# Editing a minibinder against a POPDC1-3 domain-containing protein from Neoptera

Target sequence, possibly one domain of the protein: MLMNMAQVFHILYQLRPVKFDPELEEVYHTLFEPFKLNRLQFKRMVGADFAQIMSLHAGEAYAVQNLTRTDRLGLLLSGKVNVLSDNQFLHPILPCEFLDSPEFESSRNTVDDKFKVSIVAASTCRYLYWQRSALEYLFVKDNYIATLLTTLIARDIATKLYAMNNKIVTAKGSHLDIRLPSITSSLTSGESTNPQFGQKRLTEVSSKQYEVILTRVIYNSG

Starting binder: SEKEKKEKKKIRLNELAKRVYEAMKEEIYDYYAKNGPDKEKMEKSLKALKLEDVREQLKNFGWFD

Predicted complex (target, then binder):
């Protein structure tokens, strides 16, 4: 009897929640918990074996257009970042958004793949990054992490496209409005000027949408 | 070879465009789930969103040059 109770307490102690810094807790809650990634899997993914945390002062660049090569994936933890092309502002990047999702997806470790935009801190920032090789290893080791990250990257790119193109004009000059009027009004009148409806909707819709979204992603990516 | 690199980039562009297109559709569904159903407006938005336009936008930013 006493041995059984001690065994139960030992098991419960080993299952206790893993703790993260406040910034990483926010990332987990916002991006990964809705998809039922457990805290131990998250700890491994963001741990020092695979990822690093870095800082930027205001005005420092994460990437410089046509100079910085693409070899990693960055995720903003705190602060604000501006994306520029030819010195024209394109869109901001806010915490829990990827810094370079389009460049990560377009590049496959060639020396000719350089950033097509500059990515510059607008305030003091902290960010997490993975080298491409680290992510490829994680993807081989854990297919669920692979599916989840590729889904989050695609959603991040969708958000960036909406931010850069309030009205999309095709190469033939035809007009495409892929934004809803009420979405645009909400984003422009909110505290954020960034279209966050992709990330915000996923976290705000509720847990009952998680299984549907994940199932669609697995089916469509297979 | 340059031909082989170009073919691989074209394949990656097409694969990414599909994933981004599906993500954009999900955002439209989620918007109307949160902000009140309006089936007519939702269907209009879904019909306006075309995979070819997503692919063209990704191409126009030069990421796959």
């Amino acid at each position: 009897m006493l041995m059984n109770m001690a065994q139960v307490f030992h098991i419960l102690y080993q299952l206790r929640p893993v703790k993260f810094d406040p910034e990483l807790e926010e990332v987990y809650h916002t991006l990964f918990e809705p998809f039922k990634l457990n805290r131990l899997q998250f700890k491994r993914m963001v741990g020092a074996d695979f990822a690093q945390i870095m800082s930027l002062h205001a005005g420092e660049a994460y990437a410089v257009q046509n100079l910085t090569r693409t070899d990693r994936l960055g995720l903003l933890l705190s602060g604000k970042v501006n994306v520029l092309s030819d010195n024209q502002f394109l869109h901001p990047i806010l915490p829990c958004e990827f810094l370079d999702s389009p460049e990560f997806e377009s590049s496959r470790n060639t020396v000719d793949d350089k950033f097509k935009v500059s990515i510059v801190a607008a305030s003091t920032c902290r960010y997490l990054y993975w080298q491409r090789s680290a992510l490829e290893y994680l993807f081989v080791k854990d297919n669920y992490i692979a599916t989840l990250l590729t889904t989050l990257i695609a959603r991040d790119i969708a958000t960036k496209l909406y931010a850069m193109n309030n009205k999309i004009v095709t190469a033939k000059g035809s007009h495409l409005d892929i934004r809803l009027p009420s979405i645009t009004s909400s984003l422009t009148s909110g505290e954020s000027t960034n279209p966050q409806f992709g990330q915000k909707r996923l976290t705000e819709v509720s847990s009952k949408q998680y299984e549907v979204i994940l199932t669609r992603v697995i089916y469509n990516s297979g | 070879s340059e031909k082989e690199k170009k073919e691989k980039k074209k394949i990656r562009l097409n694969e990414l465009a599909k994933r981004v297109y599906e993500a954009m559709k999900e955002e439209i569904y989620d918007y109307y789930a949160k902000n009140g159903p309006d089936k007519e407006k939702m269907e209009k938005s879904l019909k306006a969103l075309k995979l070819e336009d997503v692919r063209e936008q990704l191409k126009n930013f030069g990421w796959f040059d």

All structures, and every verdict on binding, were computed rather than measured.

## Histidine in place of Tyr32, leucine in place of Phe61

Binder Tyr32 had no steady contact, while Phe61 lay against target Leu161 and Met164. Introduced into the starting design, these edits produced a predicted loss in binding. The pose shifted, and Leu61 kept only Met164. Neither edit could be blamed alone, and the starting design remained the incumbent, the best so far.

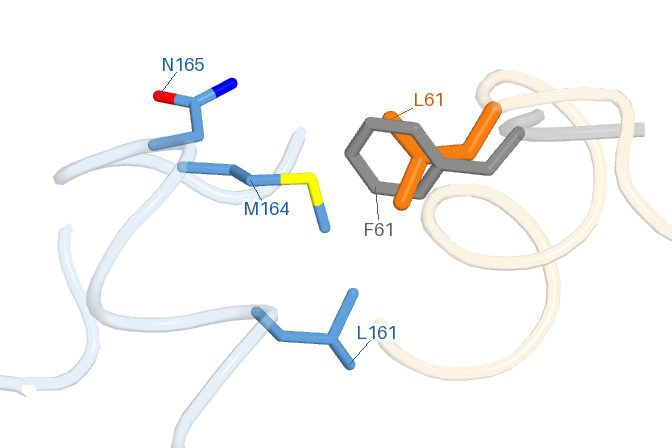
Leucine (orange) in place of binder Phe61 (gray), with target Leu161, Met164 and Asn165 (blue). Only one of the repeated predictions is pictured each time, with dashes for its possible hydrogen bonds; the text follows the consensus of the predictions, so the two can differ.

## Aspartate in place of Ser45, methionine in place of Gln57

Binder Ser45 grazed target Leu180, and Gln57 grazed target Leu161 and Asn165. This candidate was predicted to bind more tightly and became the incumbent. Asp45 hydrogen-bonded to target Ser182, while Met57 settled against target Leu161, Ile168 and Ile178. Flexible, nonpolar methionine plausibly suited that greasy patch, though either edit may have helped.

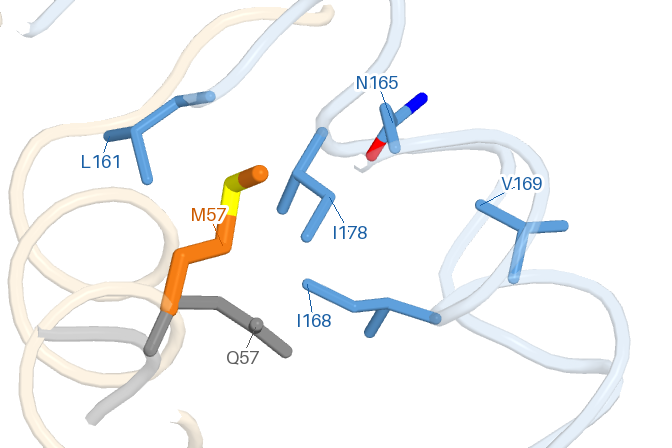
Methionine in place of binder Gln57, with target Leu161, Ile168 and Ile178.

## Alanine in place of Phe61

Binder Phe61 now rested on target Met164 and Ile168. Given alanine there, predicted binding rose, and the edit was carried forward. Ala61 only brushed target Leu161 and Met164. The pose shifted, so removing the ring perhaps let the binder seat better.

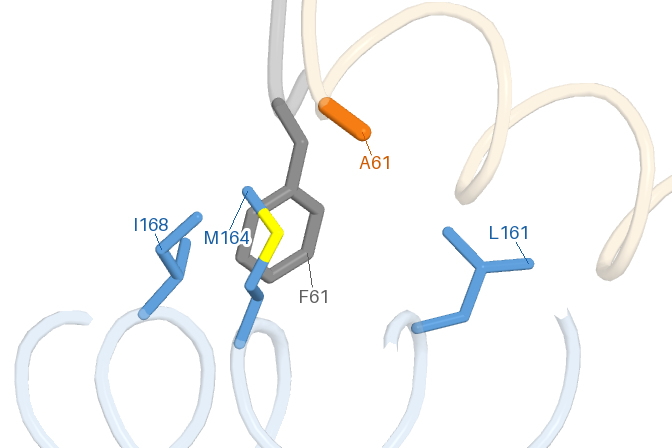
Alanine in place of binder Phe61, with target Leu161, Met164 and Ile168.

## Aspartate in place of Arg12, histidine in place of Arg19

Binder Arg12 hydrogen-bonded to the target backbone at Ser106 and Arg108. Binder Arg19 formed a salt bridge with target Glu105 and contacted Thr150. The computed call was no difference, so the incumbent stayed. Asp12 hydrogen-bonded to target Asn109, His19 still touched Thr150, and binder Lys9 gained hydrogen bonds. These contacts, with less repulsion from target Arg108, may have offset the losses.

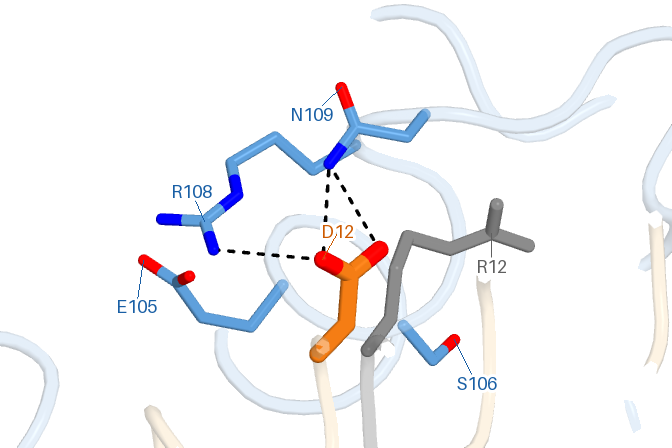
Aspartate in place of binder Arg12, with target Ser106, Arg108 and Asn109.

## Glutamate in place of Lys9

Binder Lys9 formed a salt bridge with target Asp113. In the model, glutamate appeared to compromise binding severely, and it was dropped. Glu9 found no steady partner, and binder Arg12 and Arg19 lost hydrogen bonds to the target backbone. Reversing the charge probably turned attraction into repulsion.

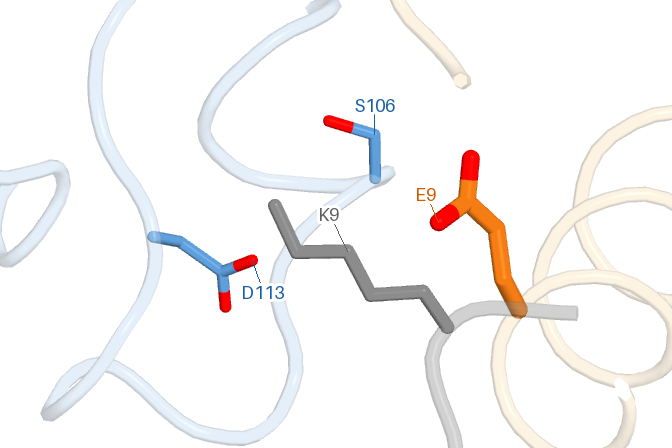
Glutamate in place of binder Lys9, with target Ser106 and Asp113.

## Phenylalanine in place of Tyr32, asparagine in place of Leu58

Binder Tyr32 skimmed target Arg201, and Leu58 pressed against target Leu161. Introduced into the incumbent, the pair produced a large predicted loss in binding and was discarded. No reliable pose emerged. Polar asparagine may have suited Leu161 poorly, but its effect was not isolated.

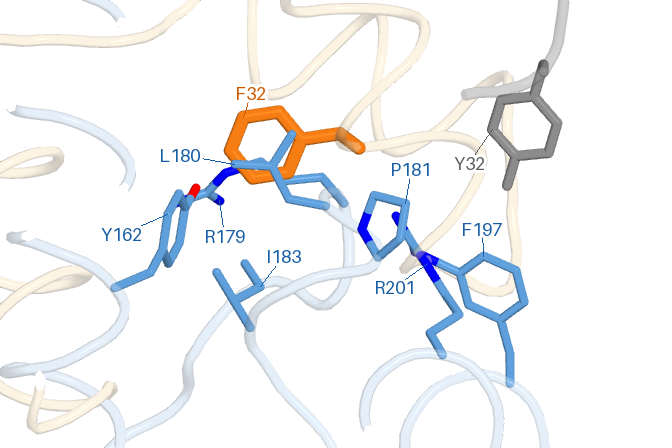
Phenylalanine in place of binder Tyr32, laid onto the earlier pose, with target Tyr162, Phe197 and Arg201.

## Aspartate in place of Glu27, threonine in place of Ile28

Binder Glu27 formed a salt bridge with target Arg155, while Ile28 grazed target Leu180. This candidate was predicted to bind about as tightly as the incumbent, which stayed. Asp27 preserved the bridge and Thr28 had no steady contact, suggesting that a shorter acid sufficed.

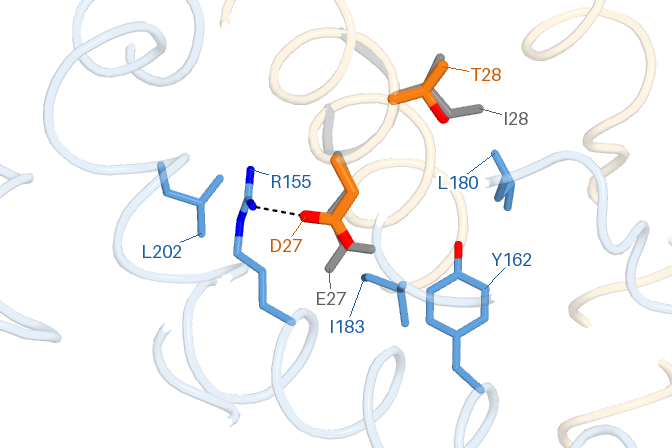
Aspartate and threonine in place of binder Glu27 and Ile28, with target Arg155 and Leu180, the old binder laid onto the new pose.

## Aspartate in place of Glu27, asparagine in place of Leu58

Binder Glu27 paired with target Arg155, and Leu58 met target Leu161. Given these edits, predicted binding dropped, and neither was kept. Asp27 held its bridge and added a hydrogen bond to target Tyr162, but Asn58 scarcely reached target Ile157 and Leu161. Since aspartate had just been tolerated, weaker hydrophobic packing at position 58 was the likelier cause.

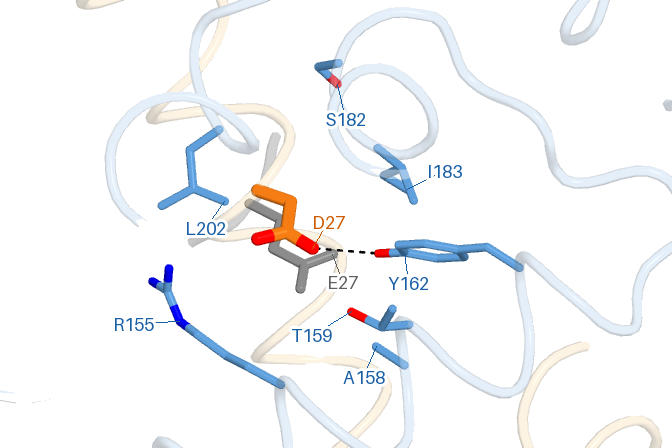
Aspartate in place of binder Glu27, with target Arg155, Tyr162 and Ile183.

## Tryptophan in place of Ile28, glutamate in place of Tyr29, phenylalanine in place of Leu58

Binder Ile28 and Tyr29 brushed target Leu180 and Arg216, respectively, while Leu58 sat on target Leu161. The computed call was far worse, leaving the incumbent unchanged. Trp28 met target Ile178, Phe58 met target Ile157 and Leu161, and Glu29 lacked a steady partner. The added bulk may have displaced the binder, whose Arg12 lost its hydrogen bonds to the target backbone.

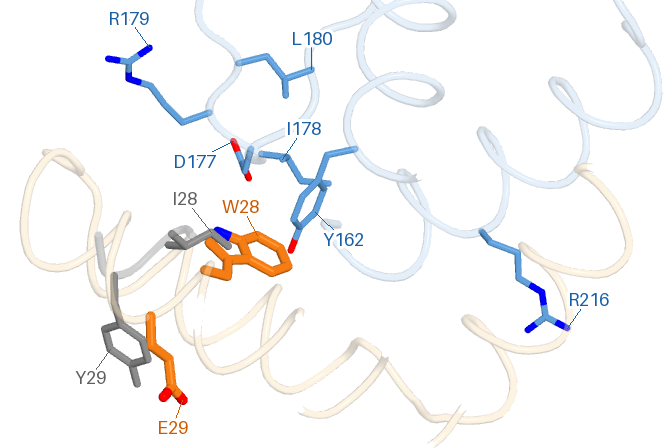
Tryptophan and glutamate in place of binder Ile28 and Tyr29, with target Ile178, Leu180 and Arg216.

## Arginine in place of Glu27, histidine in place of Tyr31, serine in place of Leu49

Binder Glu27 bridged to target Arg155, Tyr31 leaned on target Pro181, and Leu49 grazed target Tyr162. In the model, these edits appeared to compromise binding greatly and were dropped. Arg27 hydrogen-bonded to target Thr159, His31 met target Ile183, and Ser49 made no steady contact. Giving Arg155 a positive neighbor instead of an acidic partner plausibly contributed.

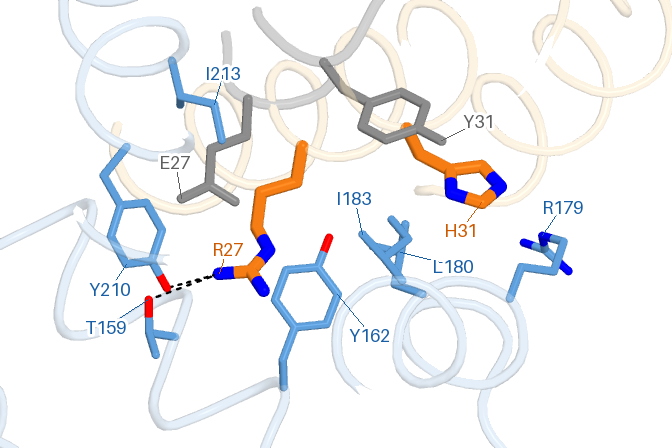
Arginine and histidine in place of binder Glu27 and Tyr31, with target Thr159 and Ile183.

## Valine in place of Tyr29, histidine in place of Phe64

Binder Tyr29 lightly touched target Arg216, and Phe64, in the terminal loop, rested on target Ser106. Introduced together, the edits produced a large predicted loss in binding and were set aside. Without a dependable pose, contacts could not explain the result.

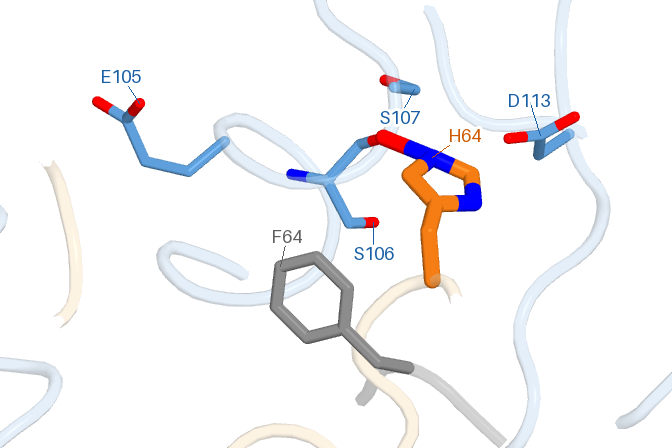
Histidine in place of binder Phe64, with target Glu105, Ser106 and Ser107.

## Threonine in place of Asp30, alanine in place of Tyr32

Binder Asp30 formed a salt bridge with target Arg155, and Tyr32 skimmed target Arg201. This candidate was predicted to bind less tightly than the incumbent, which stayed. Thr30 only grazed target Gln209, and Ala32 had no steady contact. The bridge was gone, but removing the tyrosine ring might equally have unsettled the binder.

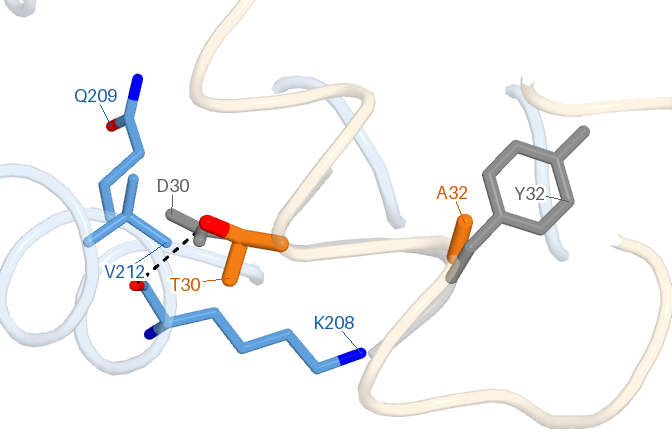
Threonine and alanine in place of binder Asp30 and Tyr32, with target Gln209 and Val212, the old binder laid onto the new pose.

## Arginine in place of Lys5, phenylalanine in place of Tyr31 and Leu49

Binder Lys5 and Leu49 brushed target Asp113 and Tyr162, respectively, and Tyr31 lay against target Pro181. Given these edits, predicted binding dropped, so none was kept. Arg5, Phe31 and Phe49 only grazed target Asp113, Ser182 and Ile178, respectively. Binder Ala23 and Met24 lost some packing as the pose shifted, which may have contributed.

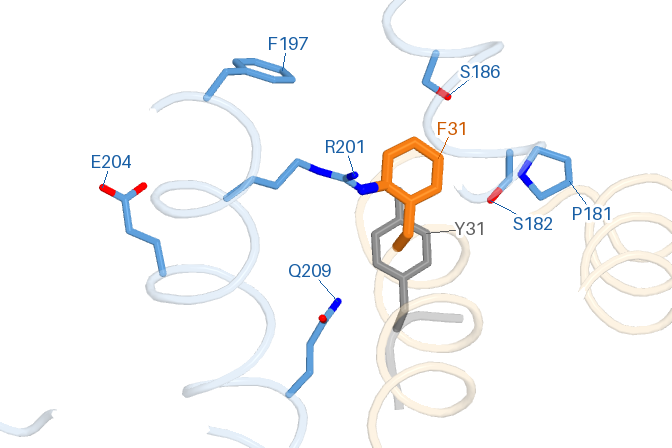
Phenylalanine in place of binder Tyr31, with target Pro181 and Ser182.

## Alanine in place of Leu16 and Leu49, serine in place of Phe64

Binder Leu16 nestled against target Glu105 and Ile157, Leu49 grazed target Tyr162, and Phe64 met target Ser106. The computed call was far worse, and the incumbent stood. No trustworthy pose was found. Stripping several large nonpolar side chains may have weakened the interface or the fold.

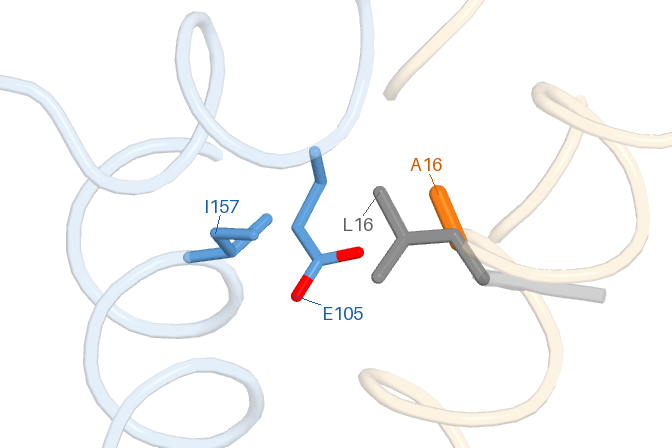
Alanine in place of binder Leu16, laid onto the earlier pose, with target Glu105 and Ile157.

## Valine in place of Leu16, aspartate in place of Glu27, glutamate in place of Lys44

Binder Leu16 touched target Glu105 and Ile157, Glu27 paired with target Arg155, and Lys44, on the binder's second helix, had no steady contact. In the model, these edits appeared to boost binding, and all were carried forward. Val16 kept only Glu105, Asp27 kept the bridge, and Glu44 remained unpartnered. Binder Lys8 reached target Thr110, and nearby hydrogen bonds rearranged. Reseating the first helix may have helped, but no single edit could take the credit.

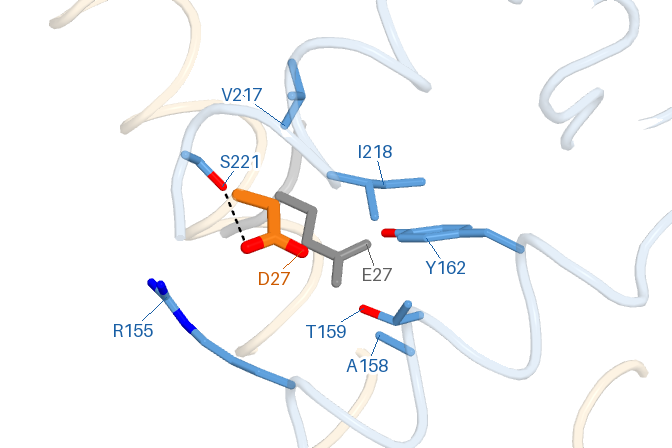
Aspartate in place of binder Glu27, with target Arg155, Thr159 and Tyr162.

## Tryptophan in place of Asp27, tyrosine in place of Ile28

Binder Asp27 bridged to target Arg155, while Ile28 now lacked steady contact. Introduced into the incumbent, the pair produced a predicted loss in binding and was discarded. Trp27 lay against Arg155, Tyr28 found no partner, and binder Asp30 also lost its bridge. Packing apparently could not replace charge pairing.

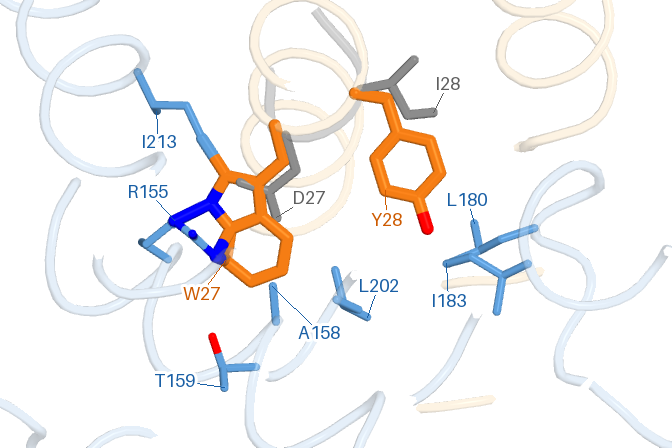
Tryptophan and tyrosine in place of binder Asp27 and Ile28, with target Arg155 and Leu180, the old binder laid onto the new pose.

## Arginine in place of Lys5, histidine in place of Asp30

Binder Lys5 and Asp30 formed salt bridges with target Asp113 and Arg155, respectively. This candidate was predicted to bind about as tightly as the incumbent, which stayed. Arg5 merely brushed Asp113, and His30 had no steady contact. Both bridges may have been dispensable because binder Lys9 and Asp27 served the same partners.

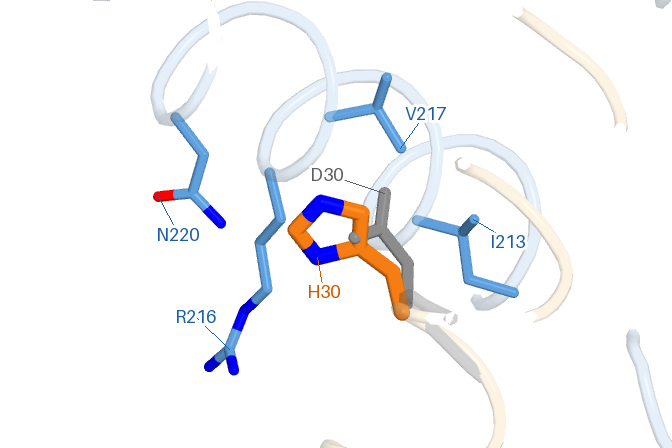
Histidine in place of binder Asp30, with target Ile213 and Arg216, the old binder laid onto the new pose.

## The final design and what the predictions favored

Best design overall: SEKEKKEKKKIRLNEVAKRVYEAMKEDIYDYYAKNGPDKEKMEEDLKALKLEDVREMLKNAGWFD

Carrying Val16, Asp27, Glu44, Asp45, Met57 and Ala61, it had a confidently modelled interface and was predicted to bind far better than the start.

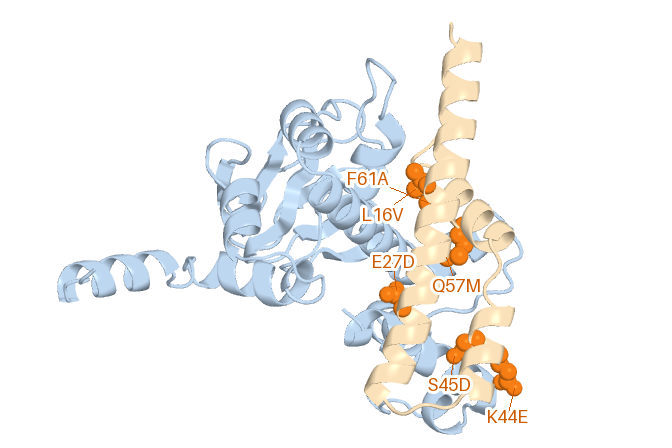
The final complex, with the target pale blue, the binder pale orange and the changed side chains as orange spheres.

The predictions favored a nonpolar center flanked by complementary charges. Binder Val20, Ala23, Met24, Met57 and Leu58 covered the target helix around Ala154, Ala158 and Leu161, while binder Trp63 and Phe64 reached target Pro102 and Ser106. Positions 20, 23, 24 and 63 were never varied. Leucine fared best at 58, small alanine beat phenylalanine at 61, and valine sufficed at 16.

Around that center, they favored lysine at binder position 9, facing target Asp113, and an acid at 27, facing target Arg155. Binder Arg12 and Arg19 engaged target Glu105 but seemed more replaceable. The clearest thing to avoid was charge reversal at 9. Combined edits also argued against losing the acid at 27, polar or bulkier residues at 58, aromatics at 28 and polar residues at 64.